Designing a nanobody against a DUF5675 family protein

The target is a DUF5675 family protein from Limnobacter: MTEGYIIYVNRRWQTSESTISDFYIEGTDLKGYVLEEKGPSSAQARMQLRIPVGEYNLVWHRGGRFGKQVPKLFNAQVSPGRLILIHPGNDAKDTEGCLIVGQSRKVNRVEGSKLKFDQLMKLLEPTDLSKSKLIISEDFQ

The starting nanobody, numbered sequentially along its chain: EVQLVESGGGVVQPGGSLRLSCVASRIAVSDVAMAWYRQTPGNQRDWLATIDIKGRTFYADSVKGRFTVSRDNAKNTVYLQMNSLRPEDTALYYCRDIKNDYWGQGTLVTVSS

Here is the predicted structure of the unmutated complex.
């Protein structure tokens, strides 16, 4: 198994409905966008708000509606039970608190989500996901 | 074996500045993402800032605008410039090679009047 990766998610755009980040994975050409819930940031469940800035651990999550395992984020502030997943989707109502990856962005949505998600899974599935980290930061326009 | 050695901690008054250094051996700081954390007694280590292999920097909200991470590849050193220090910045500060999970020993910063 290869070593893990560092995924950088940098929040750049927000509206009253959503947050959009660019993302990039260190040591690779893999980059794109992430759609999240609106701000302000909160670690509390069921607030319909994006999770806090910080460093997150990753673990595989199985048995959801996505038909295969997906990465789940957690750290000291955001428990694994909060079910913050990385998955495909198109607009803010699809997020349900999660991170939706995409190839391009529009207002309150991402596009090319399944393609980008499949690229990400191809990179991560041969690895020990517990060795990977995801860092959320903010640099809003 | 990789070693990370922090230095530059000390006692400073509120509003003051300090620059921390993290000298690495057995790795090149240009080849890995390096990060700074801090810890107060009884708490987990808090992430503060990261500089990635391309030189892109990322900051926690609590320090953004006050702290700057940088590196000097020729000296194999990562820095944390801390400005506008507050009493709540008092902590043990660590540098880390994130991917390989190497940590330094820490350097103590005390902000008090």
């Amino acid at each position: 198994m290869t070593e893990g990766y560092i995924i950088y998610v940098n929040r750049r755009w927000q509206t009253s409905e959503s947050t959009i980040s660019d993302f990039y994975i260190e040591g690779t050409d893999l980059k794109g966008y992430v759609l999240e819930e609106k701000g302000p940031s909160s670690a509390q469940a069921r607030m319909q708000l994006r999770i806090p800035v910080g460093e997150y651990n990753l673990v595989w999550h199985r048995g959801g509606r996505f038909g295969k395992q997906v990465p789940k984020l957690f750290n000291a502030q955001v428990s694994p039970g909060r079910l913050i997943l990385i998955h495909p989707g198109n607009d803010a109502k699809d997020t349900e608190g999660c991170l939706i990856v995409g190839q391009s962005r529009k207002v309150n949505r991402v596009e090319g989500s399944k393609l980008k998600f499949d690229q990400l899974m191809k990179l991560l599935e041969p690895t020990d996901l517990s060795k990977s980290k995801l860092i959320i930061s903010e640099d809003f326009q | 074996e990789v070693q990370l050695v922090e230095s530059g901690g000390g006692v400073v008054q509120p509003g003051g500045s300090l620059r921390l250094s993290c000298v690495a051996s057995r790795i090149a700081v240009s080849d890995v993402a390096m990060a700074w954390y801090r810890q107060t007694p009884g708490n987990q280590r808090d992430w503060l800032a990261t500089i990635d292999i391309k030189g892109r920097t990322f900051y926690a909200d609590s320090v953004k605008g006050r702290f700057t991470v940088s590196r000097d590849n020729a000296k194999n050193t990562v820095y944390l410039q801390m400005n506008s220090l507050r009493p709540e910045d008092t902590a043990l500060y660590y540098c880390r090679d994130i991917k390989n999970d190497y940590w330094g020993q820490g350097t103590l910063v005390t902000v008090s009047s």

All structures and binding outcomes here are computational predictions, and none has been measured.

The first variant changes the nanobody at Phe58Leu in CDR2 and at Arg96Tyr and Lys99Tyr in CDR3. Phe58 packs against the target's Tyr8 and Ser137, while Arg96 and Lys99 form salt bridges with its Glu55 and Glu3. The variant is predicted to bind much worse, with no reliable pose. Removing two charge pairs and an aromatic contact together probably costs too much.

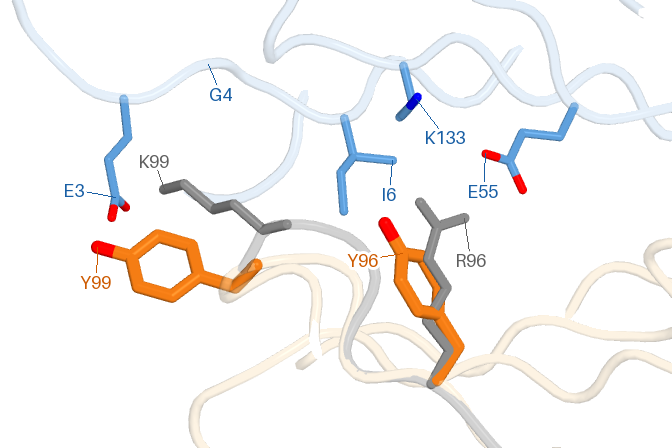
Arg96Tyr and Lys99Tyr near target Glu3, Glu55 and Lys133, with old side chains gray, new ones orange and target residues blue. Only one of the repeated predictions is pictured each time, with dashes for its possible hydrogen bonds; the text goes by what most predictions agree on, which may be fewer bonds.

Still from the starting baseline, Phe58Arg is paired with Ile98Leu, in CDR3, where the isoleucine rests on the target's Ile6 and Lys133. The result is a large predicted loss. The binding geometry is uncertain, but a flexible, charged arginine may substitute poorly for a ring beside target Tyr8.

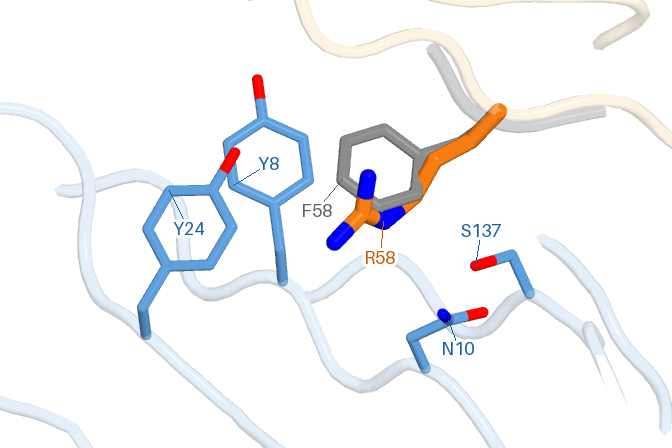
Phe58Arg with target Tyr8, Asn10, Tyr24 and Ser137.

Asp52Ser and Lys54Glu both alter CDR2. Asp52 touches the target's Tyr8 and hydrogen bonds to its Tyr24, while Lys54 has no consistent partner. The pair is predicted to diminish binding, and the model offers no dependable contacts to explain why.

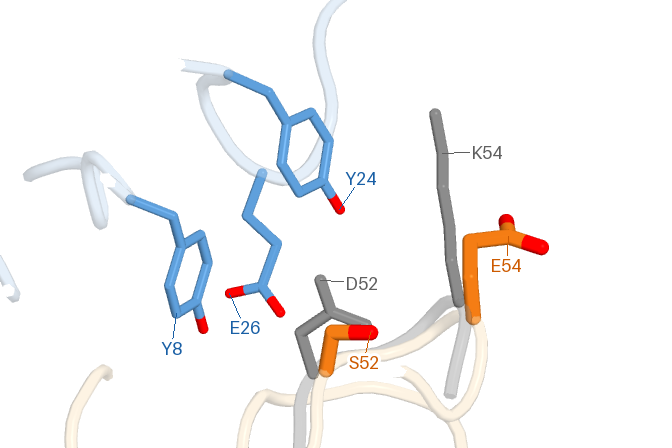
Asp52Ser and Lys54Glu beside target Tyr8, Tyr24 and Glu26.

Next come Ile53Phe and Arg96Gln. Ile53, in CDR2, meets target Glu26 through packing and a backbone hydrogen bond, and Arg96 pairs with target Glu55. This is expected to reduce affinity sharply and leaves the pose unresolved. Neutral glutamine cannot keep the salt bridge, though the bulkier phenylalanine could also contribute.

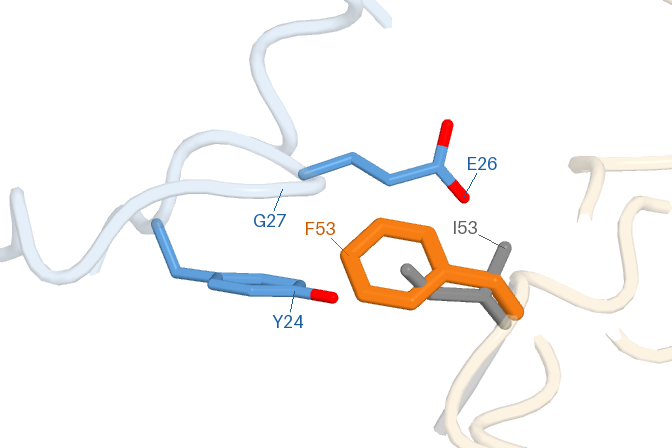
Ile53Phe near target Tyr24, Glu26 and Gly27.

Asp52Trp and Arg56Val replace the aspartate against the target's Tyr8 and Tyr24 and a CDR2 arginine that only grazes Tyr24. They are predicted to be very damaging. No clear pose emerges, and tryptophan may be too large for the space beside the two tyrosines.

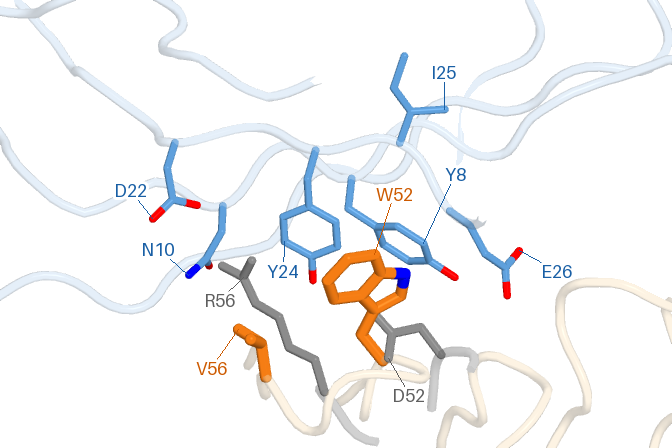
Asp52Trp and Arg56Val with target Tyr8, Asp22, Tyr24 and Glu26.

Phe58Tyr and Tyr59Phe add a hydroxyl to one CDR2 ring and remove it from the next. Phe58 lies on target Tyr8 and Ser137, while Tyr59 brushes target Val53 and Ser137. This variant is predicted to bind better and becomes the baseline. Tyr58 keeps both contacts, Phe59 skims only Val53, and the nanobody's Thr50 loses its packing on Tyr8. The aromatic contact survives, but nothing here clearly explains the gain.

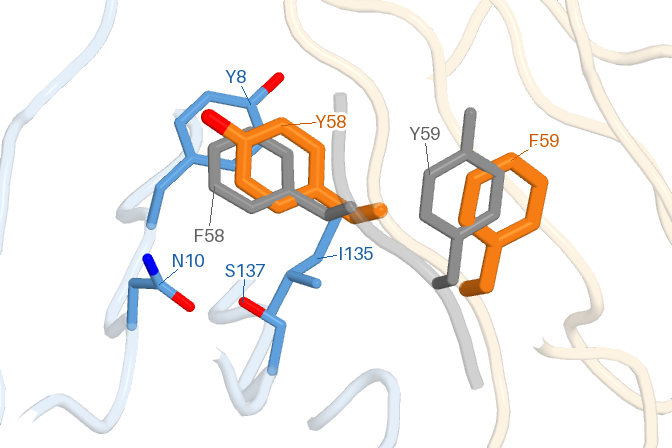
Phe58Tyr and Tyr59Phe near target Tyr8, Asn10, Ile135 and Ser137.

The next changes are Asp52Met and Ile98Asp. In this baseline, Asp52 touches target Tyr8 and sits near the like-charged Glu26, while Ile98 packs on target Ile6 and Lys133. Predicted binding falls steeply, with no settled pose. A carboxylate is probably unwelcome against the hydrophobic Ile6, and methionine may crowd position 52.

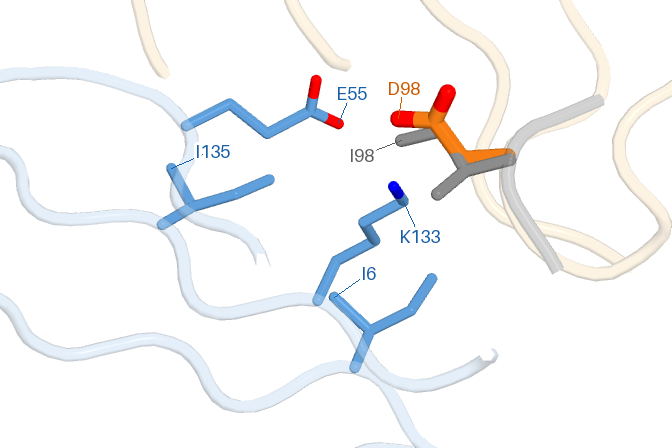
Ile98Asp among target Ile6, Glu55, Lys133 and Ile135.

Ala33Met lengthens a CDR1 residue in light contact with target Ile6, Tyr8 and Glu26, and Tyr58Gln replaces the ring on target Tyr8 and Ser137. Together they bring a large predicted loss. Without a trustworthy pose, crowding at 33 and lost ring packing at 58 are both plausible causes.

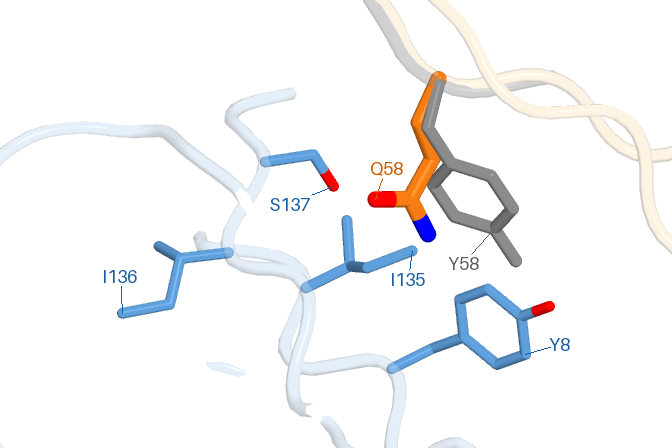
Tyr58Gln with target Tyr8, Ile135 and Ser137.

Ile53Ser, Tyr58Asn and Asn100Asp follow. Ile53 packs on target Glu26, Tyr58 covers target Tyr8 and Ser137, and Asn100 in CDR3 has no regular contact. The trio is predicted to bind far worse and cannot be placed reliably. Two small polar side chains likely bury less surface than the residues they replace.

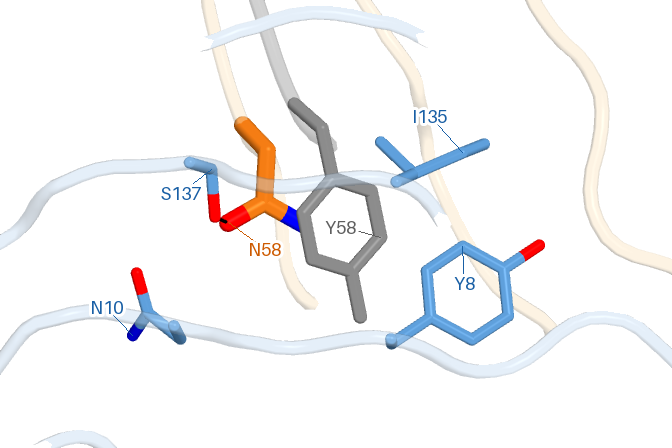
Tyr58Asn near target Tyr8, Asn10, Ile135 and Ser137.

Tyr58Ser and Phe59Val remove both the ring on target Tyr8 and Ser137 and the one skimming target Val53. This is expected to reduce affinity. Ser58 still reaches Ser137 but loses Tyr8, and Val59 stays marginal. The nanobody's Arg56 gains contact with target Asn10 and a salt bridge to Asp22. In its framework, Trp47 picks up target Val53 but loses Glu55 and Ile135, and Tyr37 also stops packing on Glu55. The new contacts apparently do not make up for the lost ones.

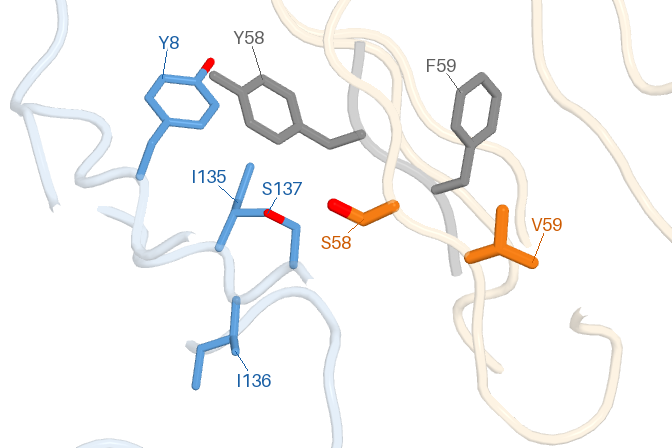
Tyr58Ser and Phe59Val beside target Tyr8, Ile135 and Ser137.

In CDR3, Ile98Lys replaces the residue on target Ile6 and Lys133, while Tyr102Phe alters one with no lasting contact. The combination is predicted to be highly damaging. Its pose is uncertain, but lysine would bring a positive charge close to Lys133 and give up branched hydrophobic packing.

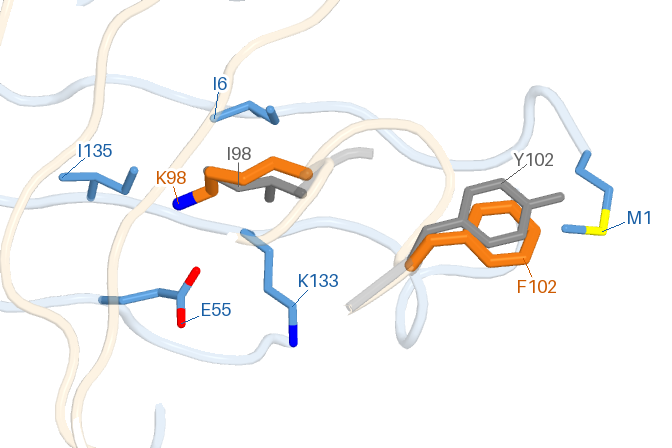
Ile98Lys and Tyr102Phe with target Ile6, Glu55, Lys133 and Ile135.

Asp52Ser and Lys54Glu return, now with Ala33Gly. In the baseline, Ala33 grazes target Ile6, Tyr8 and Glu26, Asp52 packs on Tyr8 near Glu26, and Lys54 leans on target Tyr24. The set is predicted to boost binding, and all three changes carry forward. Ser52 keeps Tyr8 and hydrogen bonds to Tyr24. Glu54 packs on Tyr24 and Glu26, despite sharing the latter's charge, and hydrogen bonds to Tyr24 and the backbone of target Gly27. Elsewhere, the nanobody's Thr50 trades Ile135 for Tyr8, its Tyr58 reaches Asn10, its Lys64 reaches Asp139, and its Trp47 leaves Glu55.

The same CDR2 pair was a predicted loss earlier, so context seems to matter. Gly33 may make room for the new hydrogen bonds, but Tyr58 and Phe59 were also absent then, so glycine cannot take sole credit.

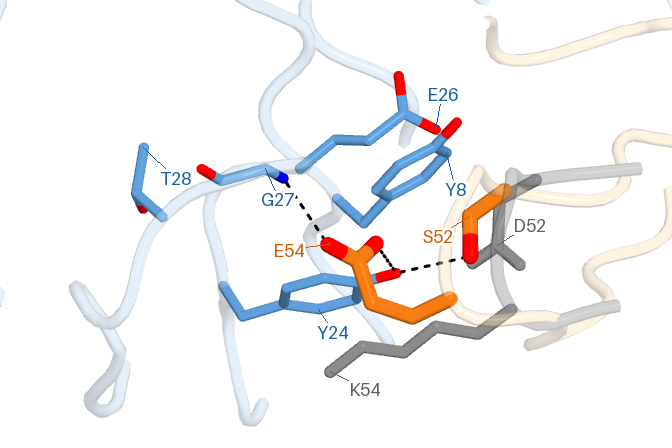
Asp52Ser and Lys54Glu with target Tyr8, Tyr24, Glu26 and Gly27.

Thr50Ser, Ser52Asn and Tyr58Thr alter three CDR2 residues that all touch target Tyr8. Ser52 also bonds to target Tyr24, and Tyr58 now spans Asn10, Tyr24 and Ser137 as well. The variant is predicted to bind much worse and has no convincing pose, perhaps because so much of the packing around Tyr8 changes at once.

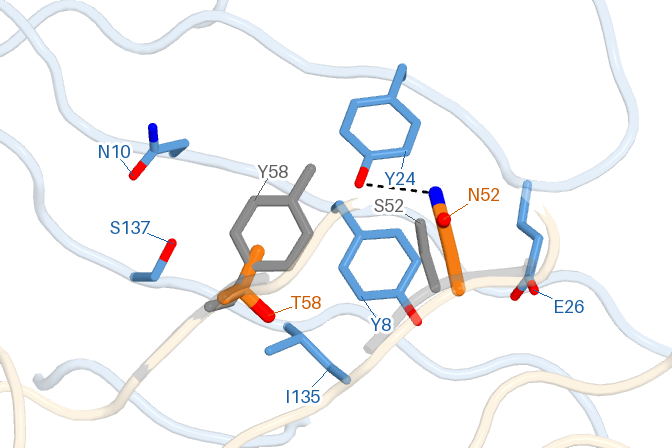
Ser52Asn and Tyr58Thr near target Tyr8, Asn10, Tyr24 and Ser137.

Glu54Leu replaces the residue bonded to target Tyr24 and Gly27, and Tyr58Phe takes the hydroxyl off the ring on target Tyr8. A large predicted loss follows, with the pose undetermined. Leucine cannot make the glutamate's side-chain hydrogen bonds, a likely cost, although the missing hydroxyl may matter too.

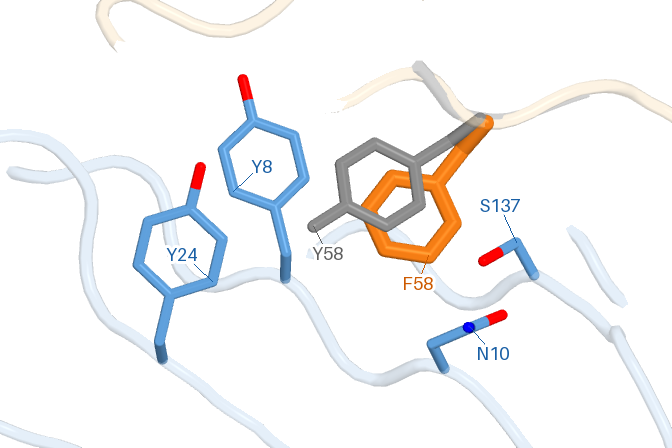
Tyr58Phe with target Tyr8, Asn10, Tyr24 and Ser137.

Another variant combines Glu54Phe, Arg56Gln and Arg96His. Glu54 bonds to target Tyr24 and Gly27, Arg56 packs on Tyr24, and Arg96 pairs with target Glu55. Affinity is expected to drop greatly, and no firm pose is found. Phenylalanine lacks polar groups, and histidine is shorter than arginine and mostly neutral, so two polar anchors are probably lost.

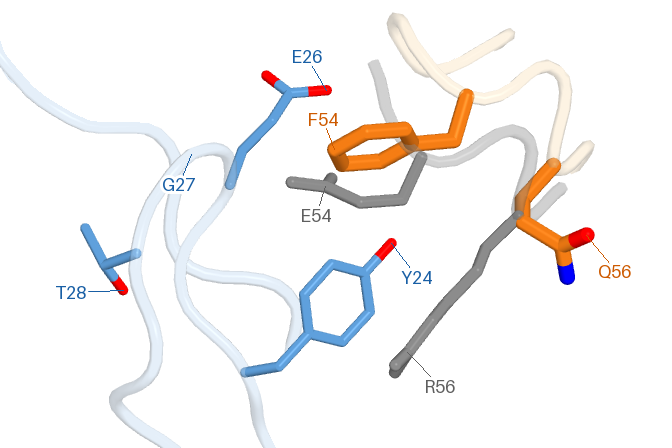
Glu54Phe and Arg56Gln beside target Tyr24, Glu26 and Gly27.

Ile53Leu reshapes the CDR2 residue that packs on target Glu26 and bonds to it through the backbone, while Thr57Ile changes one with no stable contact. The pair is predicted to be advantageous and is kept. Leu53 retains the packing without the hydrogen bond, and the backbone of the nanobody's Gly33 now bonds to Glu26. Ile57 still has no steady partner. A subtle adjustment of the loop is possible, but the contacts do not settle the cause.

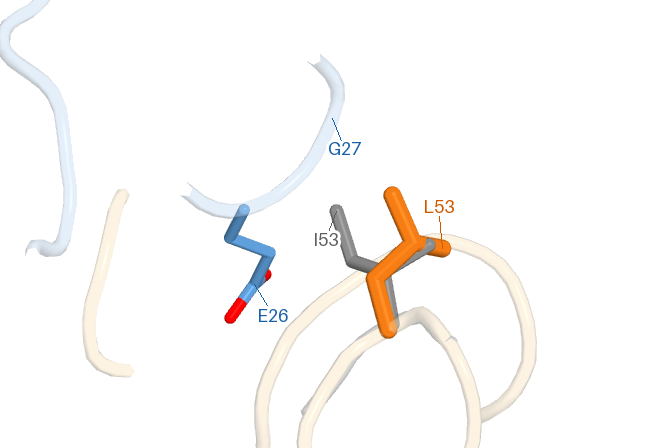
Ile53Leu near target Glu26 and Gly27.

That variant is the best overall, with a confidently modelled interface and much better predicted binding than the start. It carries Ala33Gly, Asp52Ser, Ile53Leu, Lys54Glu, Thr57Ile, Phe58Tyr and Tyr59Phe.

Its sequence is: EVQLVESGGGVVQPGGSLRLSCVASRIAVSDVGMAWYRQTPGNQRDWLATISLEGRIYFADSVKGRFTVSRDNAKNTVYLQMNSLRPEDTALYYCRDIKNDYWGQGTLVTVSS

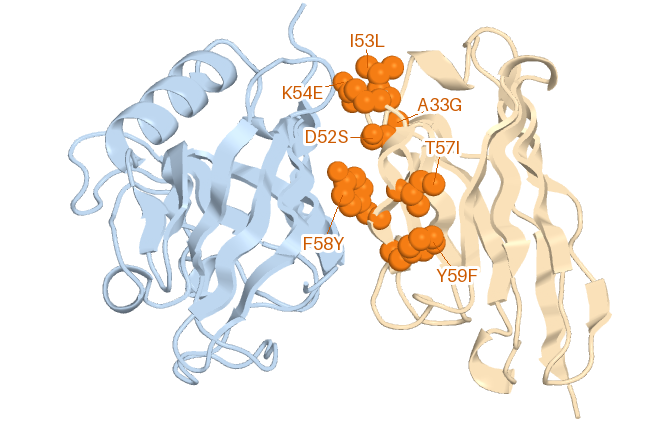
The final complex, with the target pale blue, the nanobody pale orange and side chains that differ from the start as orange spheres.

The predictions favor a binder whose CDR2 fits around the target's Tyr8 and Tyr24. On the nanobody, that means an aromatic ring at 58, tyrosine in the best design, with threonine at 50, a small hydrogen-bonding serine at 52, an aliphatic side chain at 53 and glutamate at 54. The serine and glutamate are favored only in the company of Gly33, Tyr58 and Phe59.

In CDR3, the predictions favor positive charges at 96 and 99 facing target Glu55 and Glu3, and isoleucine at 98 against target Ile6. The framework, never varied, also contributes: Tyr37 bonds to target Glu55, Trp47 covers target Gly54 and Ile135, and Lys64 engages target Glu138 and Asp139.

The models argue against losing the ring at 58 or the arginine at 96, adding bulk at 33 or 52, placing a charge at 98, or making 54 hydrophobic. Every variant combined several changes, so these preferences are inferred from patterns rather than established one residue at a time.